# DUF2513 domain from Bacillus: a minibinder against a mixed greasy and acidic helical site

The target is a DUF2513 domain-containing protein from Bacillus, and its site asks a binder to solve two chemical problems at once. One part is apolar: W111, L112, I115 and F116 offer large greasy side chains that need matching greasy partners. The other part is polar and mostly acidic: E12, D70, D73 and D78 carry negative charge, with R76, H69, N66 and N77 among them. A binder must fill the first without burying stray charge, and answer the second with well-placed polar groups.

Structures and binding effects alike are computed by a prediction model; none has been measured at the bench. Whether any of these designs really binds is unknown.

Target sequence: MDIIRKILIKLEEDESPAHWKSLNIEGVDDTLVSYHIKILYEAGMIEGKDKQLDQYFWWEARNLTNQGHDLLDSLRNDTVYKKMKQHLGEKISQVPLSEILNLGTKLTNQWLTNIFG

Starting minibinder: MSYPADSERGIRAAKRVFRDPRGIRENAERFLREHPDDPETRAAVRYLYRLYLRHPRLIERLLAQ

Co-folded model of the target and the binder:
């Protein structure tokens, strides 16, 4: 989850959203970054591209989709993020990203109701 | 150091920007222009404005109560 959050932040901050780019995350192996790009692409959260050459597993990313922006909006709210971790607990690695997005959207809407209510 | 989007002080300031629903964009722009040195409140105003752009009917309904 933290790696996913960092990837989404990097793509949102990127000034070249039309270009395919390699991502580097401090302290995270490049293969693991590529694996998360692949998962995010398959879940519809980002545009991603398989750039594998021979045995070298490598993925590039381009931009967040609308769903990717919604996911990031939930992950950057510390109240929502803490509640997501409480609901998911030890199952967080077993839950599809689409269900994580749905939970995050629900919790963000509840949070909005609370701050304006 | 980045500030959480939902800090208590930040959200209090951001709610004042949303008090008049007829001028949300103009009020947010004015707030950011007038507070260049307050990253905590700027982060909250930007975050809430982004949520407004993505979910305008929900936020407008909440402001109307």
């Amino acid at each position: 989850m933290d790696i996913i959050r960092k990837i989404l932040i990097k793509l949102e901050e990127d000034e070249s959203p039309a270009h395919w780019k390699s991502l580097n995350i401090e302290g995270v192996d490049d293969t693991l970054v590529s694996y998360h790009i692949k998962i995010l692409y398959e879940a519809g959260m980002i545009e991603g591209k398989d750039k594998q050459l021979d045995q070298y597993f490598w993925w590039e990313a381009r931009n967040l989709t609308n769903q990717g922006h919604d996911l990031l909006d939930s992950l950057r709210n510390d109240t929502v993020y803490k509640k997501m971790k409480q609901h998911l607990g030890e199952k967080i690695s077993q839950v599809p990203l689409s269900e994580i997005l749905n939970l995050g959207t629900k919790l963000t809407n509840q949070w909005l109701t609370n701050i304006f209510g | 150091m980045s500030y959480p989007a939902d800090s208590e002080r930040g959200i209090r300031a951001a709610k004042r920007v949303f008090r008049d629903p007829r001028g949300i964009r103009e009020n947010a722009e004015r707030f950011l222009r007038e507070h260049p040195d307050d990253p905590e409140t700027r982060a909250a105003v930007r975050y809430l404005y982004r949520l407004y752009l993505r979910h305008p009917r929900l936020i407008e309904r909440l402001l109307a109560q």

In the starting model, binder residues I11, F18, L48, L51, I59, L62 and L63 cover the apolar part. Binder D6, Y47, R50 and R54 serve the polar part. This design is the first template, and each mutant is compared with the template of the moment.

## 1. D6N and Y47R

This mutant combines two swaps, D6N in the N-terminal loop and Y47R on helix 3. It is predicted to bind far more weakly than the template, which stays as it is. In the template, binder D6 hydrogen-bonds to T79 and to the backbone of D78 and T79, although its charge sits close to that of D78. Binder Y47 packs against D73, R76, N77 and W111, and hydrogen-bonds to N77 and the backbone of D73. The model finds no reliable placement for either new side chain. Asparagine removes a charge and arginine removes an aromatic ring, but the pair cannot show which matters more.

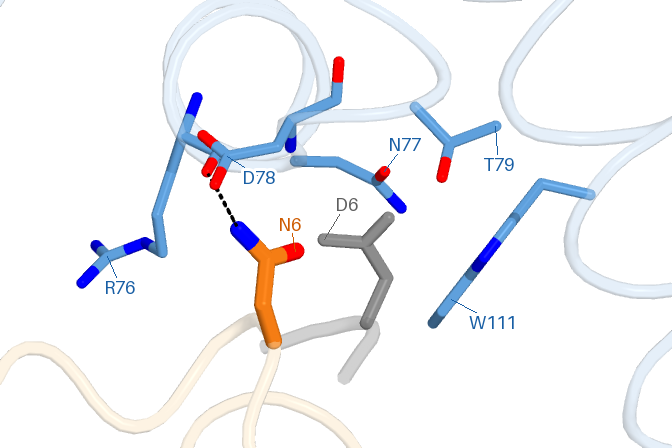
Close-up of the D6N swap, with target residues R76, N77, D78, T79 and W111. Here and below, any dashes link polar atoms that lie close in one sampled model; the text counts only contacts that most of the models share.

## 2. L48T

The single swap L48T is on helix 3, in the middle of the interface. Predicted binding is far weaker, and the template is unchanged. Binder L48 rests against W111, I115 and F116 of the target, an entirely apolar set of neighbors. With threonine there, the binder no longer docks with any confidence. A likely reason is that threonine is smaller and carries a polar hydroxyl, so it fills a greasy contact less well.

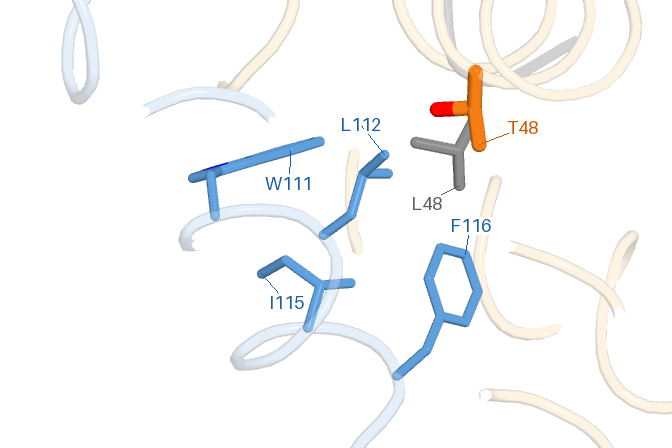
Close-up of the L48T swap, with target residues W111, L112, I115 and F116.

## 3. L48D

Here the same leucine becomes aspartate, L48D. The mutant is predicted to bind far more weakly, so the template holds. The contacts at stake are again those with W111, I115 and F116, and again no trustworthy pose comes back. Aspartate brings a negative charge to a place where the target offers only greasy surface, which probably carries a high cost.

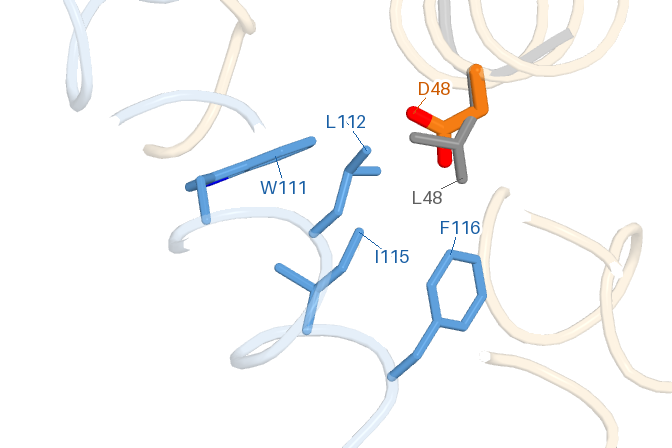
Close-up of the L48D swap laid onto the earlier design's pose, with target residues W111, L112, I115 and F116.

## 4. Y47K

This mutant carries one swap, Y47K. Compared with the template, it is predicted to bind far more weakly, and it is not carried forward. Binder Y47 does two jobs: its side chain packs among D73, R76, N77 and W111, and it also hydrogen-bonds to N77 and to the backbone of D73. The model cannot place the lysine version confidently. Lysine could in principle be drawn to D73, but it has no aromatic ring or hydroxyl, and that loss may outweigh any gain in charge. Because the swap stands alone, the predicted loss belongs to position 47.

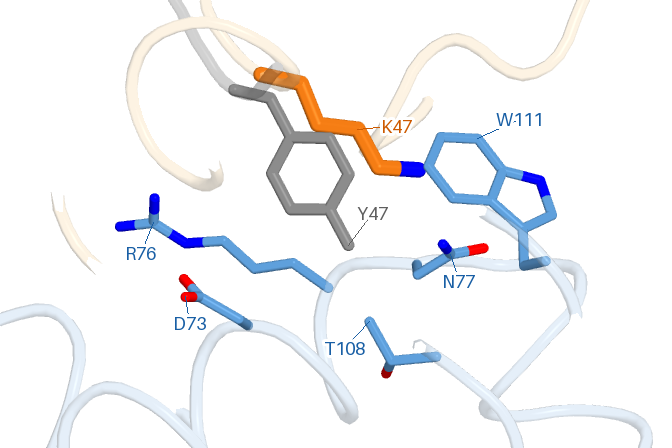
Close-up of the Y47K swap, with target residues D73, R76, N77, T108 and W111.

## 5. L62A

The swap is L62A, on helix 4. Predicted binding is stronger, by a plain margin, and L62A becomes part of the template. Leucine at this position touches L112, T113 and F116; alanine keeps L112 and F116 but gives up T113. There are changes further off too. Binder H55 now packs on D70 and hydrogen-bonds to it, while binder R50 loses its hydrogen bond to H69 and its salt bridge with D73, and sits near the like charge of R76. Binder L51 also lets go of T108. This mix of gains and losses does not clearly explain the result; perhaps a smaller side chain simply lets the helix settle better.

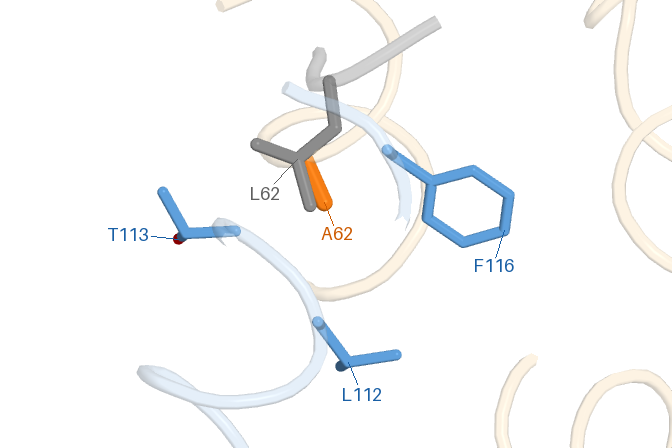
Close-up of the L62A swap, with target residues L112, T113 and F116.

## 6. L48D and R54Y

Two helix 3 swaps are made together, L48D and R54Y. The mutant is predicted to bind far more weakly than the new template, which is kept. Binder L48 still covers W111, I115 and F116, while binder R54 packs on H69 and forms salt bridges with D70 and D73. Neither replacement gets a dependable position. L48D alone has the same predicted effect on the starting design, so it may be enough to account for this one. Tyrosine at 54 would also give up a positive charge facing two acids, but its own share cannot be read from the pair.

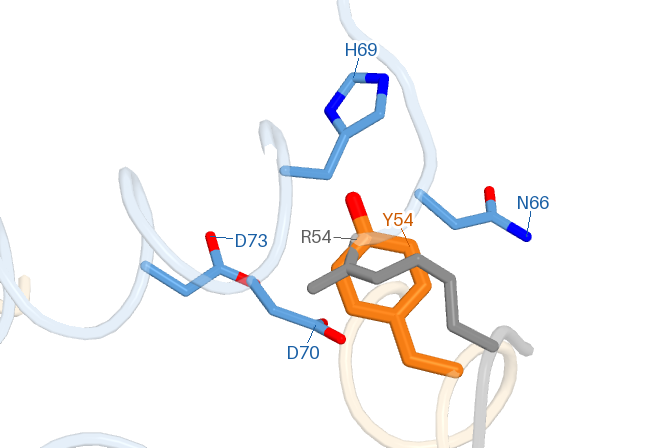
Close-up of the R54Y swap laid onto the earlier design's pose, with target residues N66, H69, D70 and D73.

## 7. L48Y

Position 48 now receives an aromatic residue, in the single swap L48Y. Predicted binding is far weaker, and the template does not change. The leucine lies against W111, I115 and F116, where one might expect another ring to be welcome. Instead, the model loses its confident arrangement. Tyrosine is much larger than leucine and adds a hydroxyl, so a plausible reading is that this spot has little room for its bulk or its polarity.

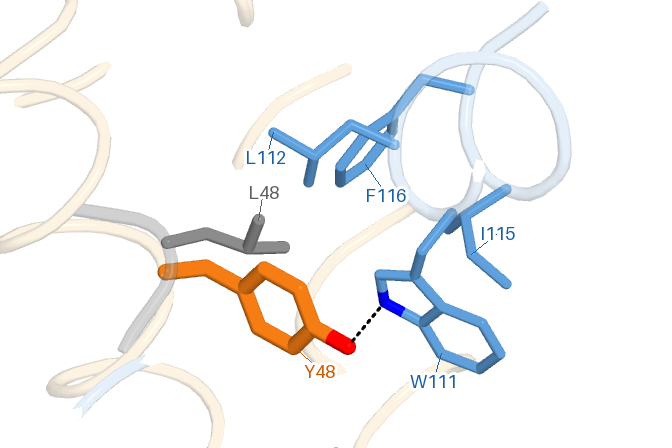
Close-up of the L48Y swap, with target residues W111, L112, I115 and F116.

## 8. Y47L and L58F

This mutant pairs Y47L on helix 3 with L58F on helix 4. It is predicted to bind far more weakly, and the template stands. Binder Y47 has its packing around D73, R76, N77 and W111 and its two hydrogen bonds; binder L58 packs on N109 and L112. Neither new residue is placed with confidence. Leucine keeps some greasy character but cannot form tyrosine's side-chain hydrogen bonds, a probable part of the loss. What the larger phenylalanine does at 58 remains unresolved.

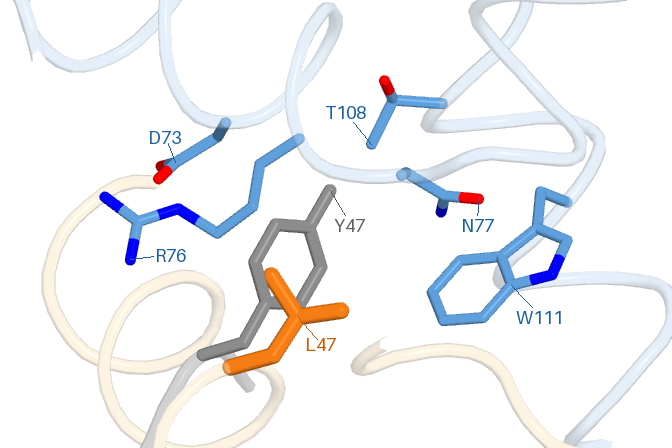
Close-up of the Y47L swap, with target residues D73, R76, N77, T108 and W111.

## 9. D6N and F18W

D6N returns, this time with F18W on helix 1. Relative to the template, predicted binding is far weaker, and neither swap is kept. Binder D6 contacts N77, D78, T79 and W111, whereas binder F18 has a single partner, F116. Both lose any well-defined place in the model. Asparagine is close to aspartate in size but lacks its charge, and tryptophan is bulkier than phenylalanine; either change could be responsible.

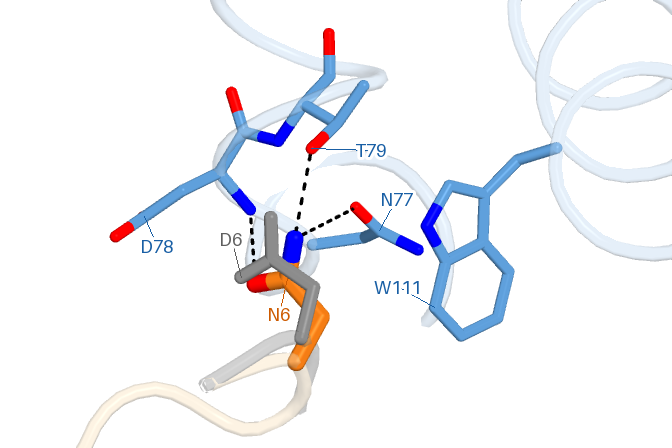
Close-up of the D6N swap, with target residues N77, D78, T79 and W111.

## 10. F18I and A62Y

The swaps are F18I on helix 1 and A62Y on helix 4. The mutant is predicted to bind far more weakly than the template, so both are dropped. Binder F18 packs on F116, and binder A62 touches both L112 and F116, so the two swaps converge on the same target ring. No credible pose results. Tyrosine is far larger than the alanine it replaces and may crowd this shared area, though the F18I swap could contribute as well.

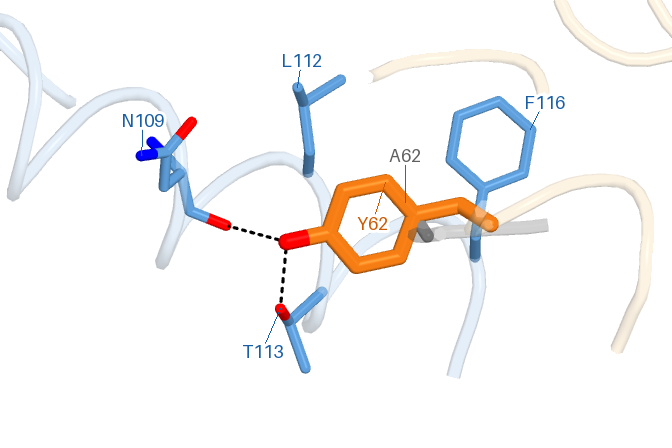
Close-up of the A62Y swap, with target residues N109, L112, T113 and F116.

## 11. A5P and F18M

This mutant joins A5P in the N-terminal loop with F18M on helix 1. Predicted binding is much stronger, and both swaps enter the template. Alanine 5 makes only marginal contact with R76 and N77, while proline packs properly against both. Methionine 18 keeps the contact with F116 that phenylalanine had. Elsewhere, binder K15 now packs on I115 and binder R54 on N66. Proline's larger apolar surface and more rigid backbone may help the loop, but the gain belongs to the pair and cannot be divided.

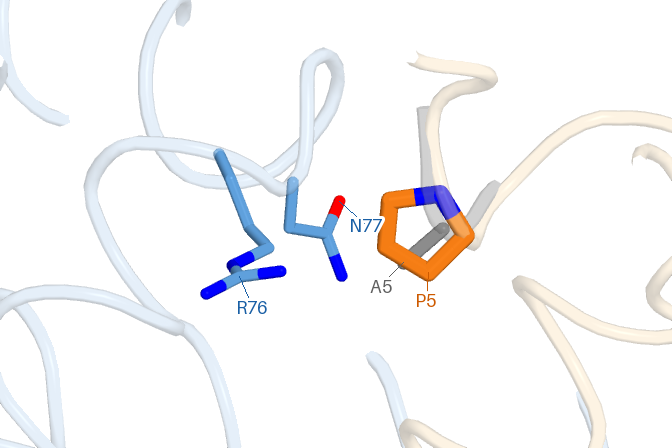
Close-up of the A5P swap, with target residues R76 and N77.

## 12. L48M

A single swap, L48M, is tested on the updated template. Predicted binding is about the same, so the template keeps its leucine. In this template, binder L48 packs on W111 alone; methionine holds that contact and adds L112. The extra contact brings no predicted benefit. Methionine is apolar and similar in size to leucine, which fits with its being tolerated here.

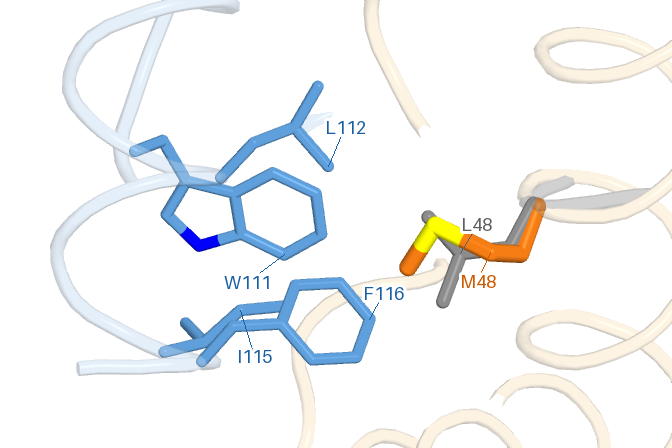
Close-up of the L48M swap, with target residues W111, L112, I115 and F116.

## 13. D6V and Q65A

The mutant has a swap near each end of the binder, D6V and Q65A. It is predicted to bind far more weakly, and the template is retained. Binder D6 still hydrogen-bonds to T79 and to the backbone of D78 and T79. Binder Q65 packs on T113 and hydrogen-bonds to its backbone. Neither replacement is confidently positioned. Valine and alanine cannot form side-chain hydrogen bonds, so both swaps remove polar links, and the separate costs stay unknown.

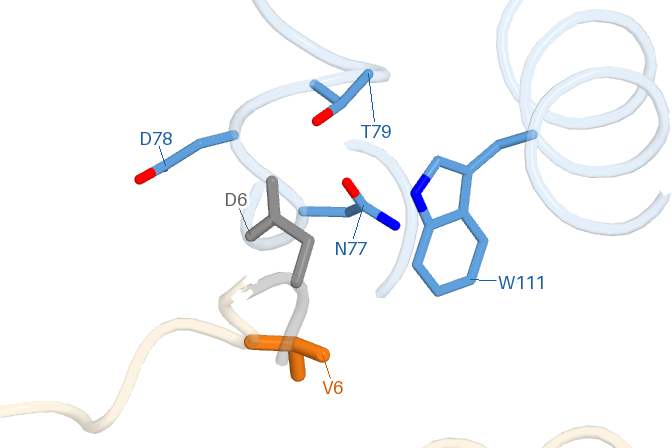
Close-up of the D6V swap laid onto the earlier design's pose, with target residues N77, D78, T79 and W111.

## 14. M18I and L51A

M18I on helix 1 is combined with L51A on helix 3. Predicted binding is far weaker, and the template remains in place. Binder M18 packs on F116 and binder L51 on L112, both purely apolar contacts, and the model settles on no firm pose once they are changed. Alanine offers much less greasy surface than leucine, a possible cause, but the isoleucine swap cannot be ruled out.

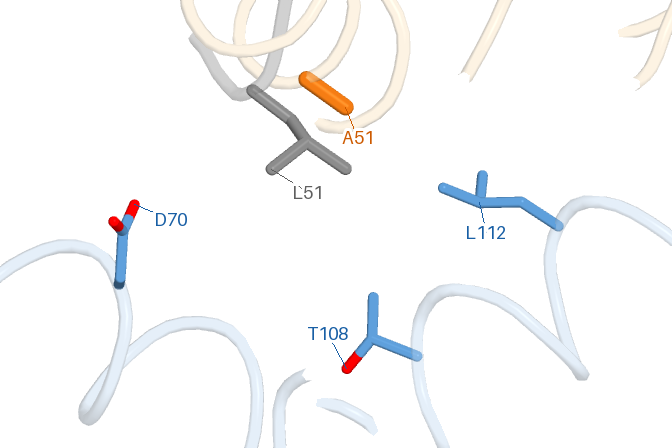
Close-up of the L51A swap, with target residues D70, T108 and L112.

## 15. K15E and L48I

The two swaps are K15E on helix 1 and L48I on helix 3. Together they are predicted to bind far more weakly than the template, which is unaltered. Here the pose can still be read. Glutamate 15 keeps its packing on F116 but loses I115, including lysine's hydrogen bond to that residue's backbone. Isoleucine 48 still packs on W111. Binder P4 also loses D78, and binder R54 loses N66. The reversed charge at 15 is a reasonable suspect, since the visible local losses are there, but L48I is not cleared.

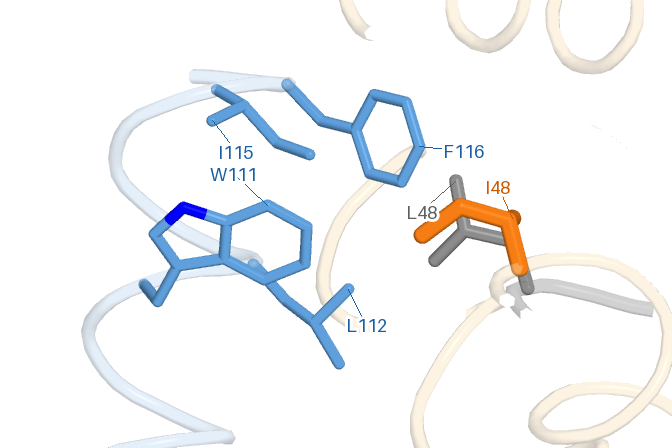
Close-up of the L48I swap, with target residues W111, L112, I115 and F116.

## 16. L48F

The swap is L48F, made alone. This mutant is predicted to bind far more weakly, and the template is not replaced. Phenylalanine actually touches more of the target than leucine does: W111, L112, I115 and F116, rather than W111 only. Yet the whole pose shifts. Binder P5 loses R76 and N77, and binder P4 trades D78 for N77 and W111, while binder Y3 picks up R76. The larger ring may gain its local contacts by displacing the binder from a better overall fit.

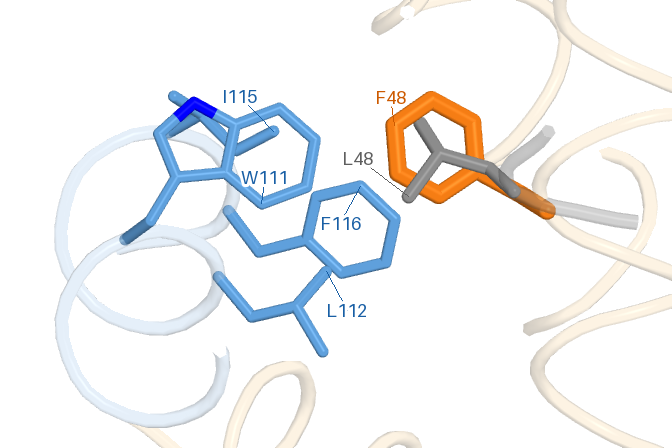
Close-up of the L48F swap, with target residues W111, L112, I115 and F116.

## The resulting design

The best design is the template from mutant 11, which carries A5P, F18M and L62A. It is predicted to bind far more tightly than the starting design, with a confident modelled interface.

Final sequence: MSYPPDSERGIRAAKRVMRDPRGIRENAERFLREHPDDPETRAAVRYLYRLYLRHPRLIERALAQ

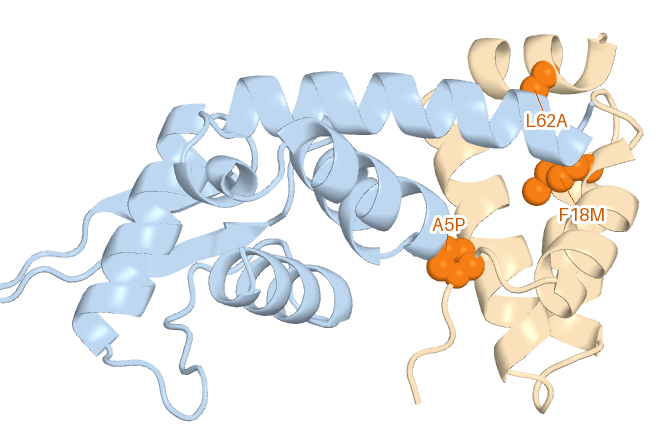
The whole final complex, with the target in pale blue, the binder in pale orange and the side chains that differ from the start as orange spheres.

## What this target wants from a binder

The predictions favor a compact, apolar residue at binder position 48, facing W111. Leucine and methionine serve about equally; threonine, aspartate, tyrosine and phenylalanine each fail alone, and isoleucine was tried only beside K15E. More contacts at this position do not mean stronger predicted binding.

At position 47 they favor tyrosine, which combines packing near W111 with hydrogen bonds to N77 and the backbone of D73. Lysine fails alone; arginine and leucine fail only in pairs. Aspartate at 6 looks worth keeping for its links to D78 and T79, though its replacements were never tested singly.

Near L112 and F116, a small alanine at 62 is favored over leucine, and tyrosine appears in a failing pair. Methionine at 18 and proline at 5 are favored together. Keeping leucine at 51, lysine at 15, arginine at 54 and glutamine at 65 is the cautious choice, since each was changed only in a failing pair.

In short, the predictions favor modest greasy side chains against the apolar patch and specific hydrogen-bonding or charged groups around its polar rim. They advise against charge at position 48, and against assuming that a bigger side chain fills the site better.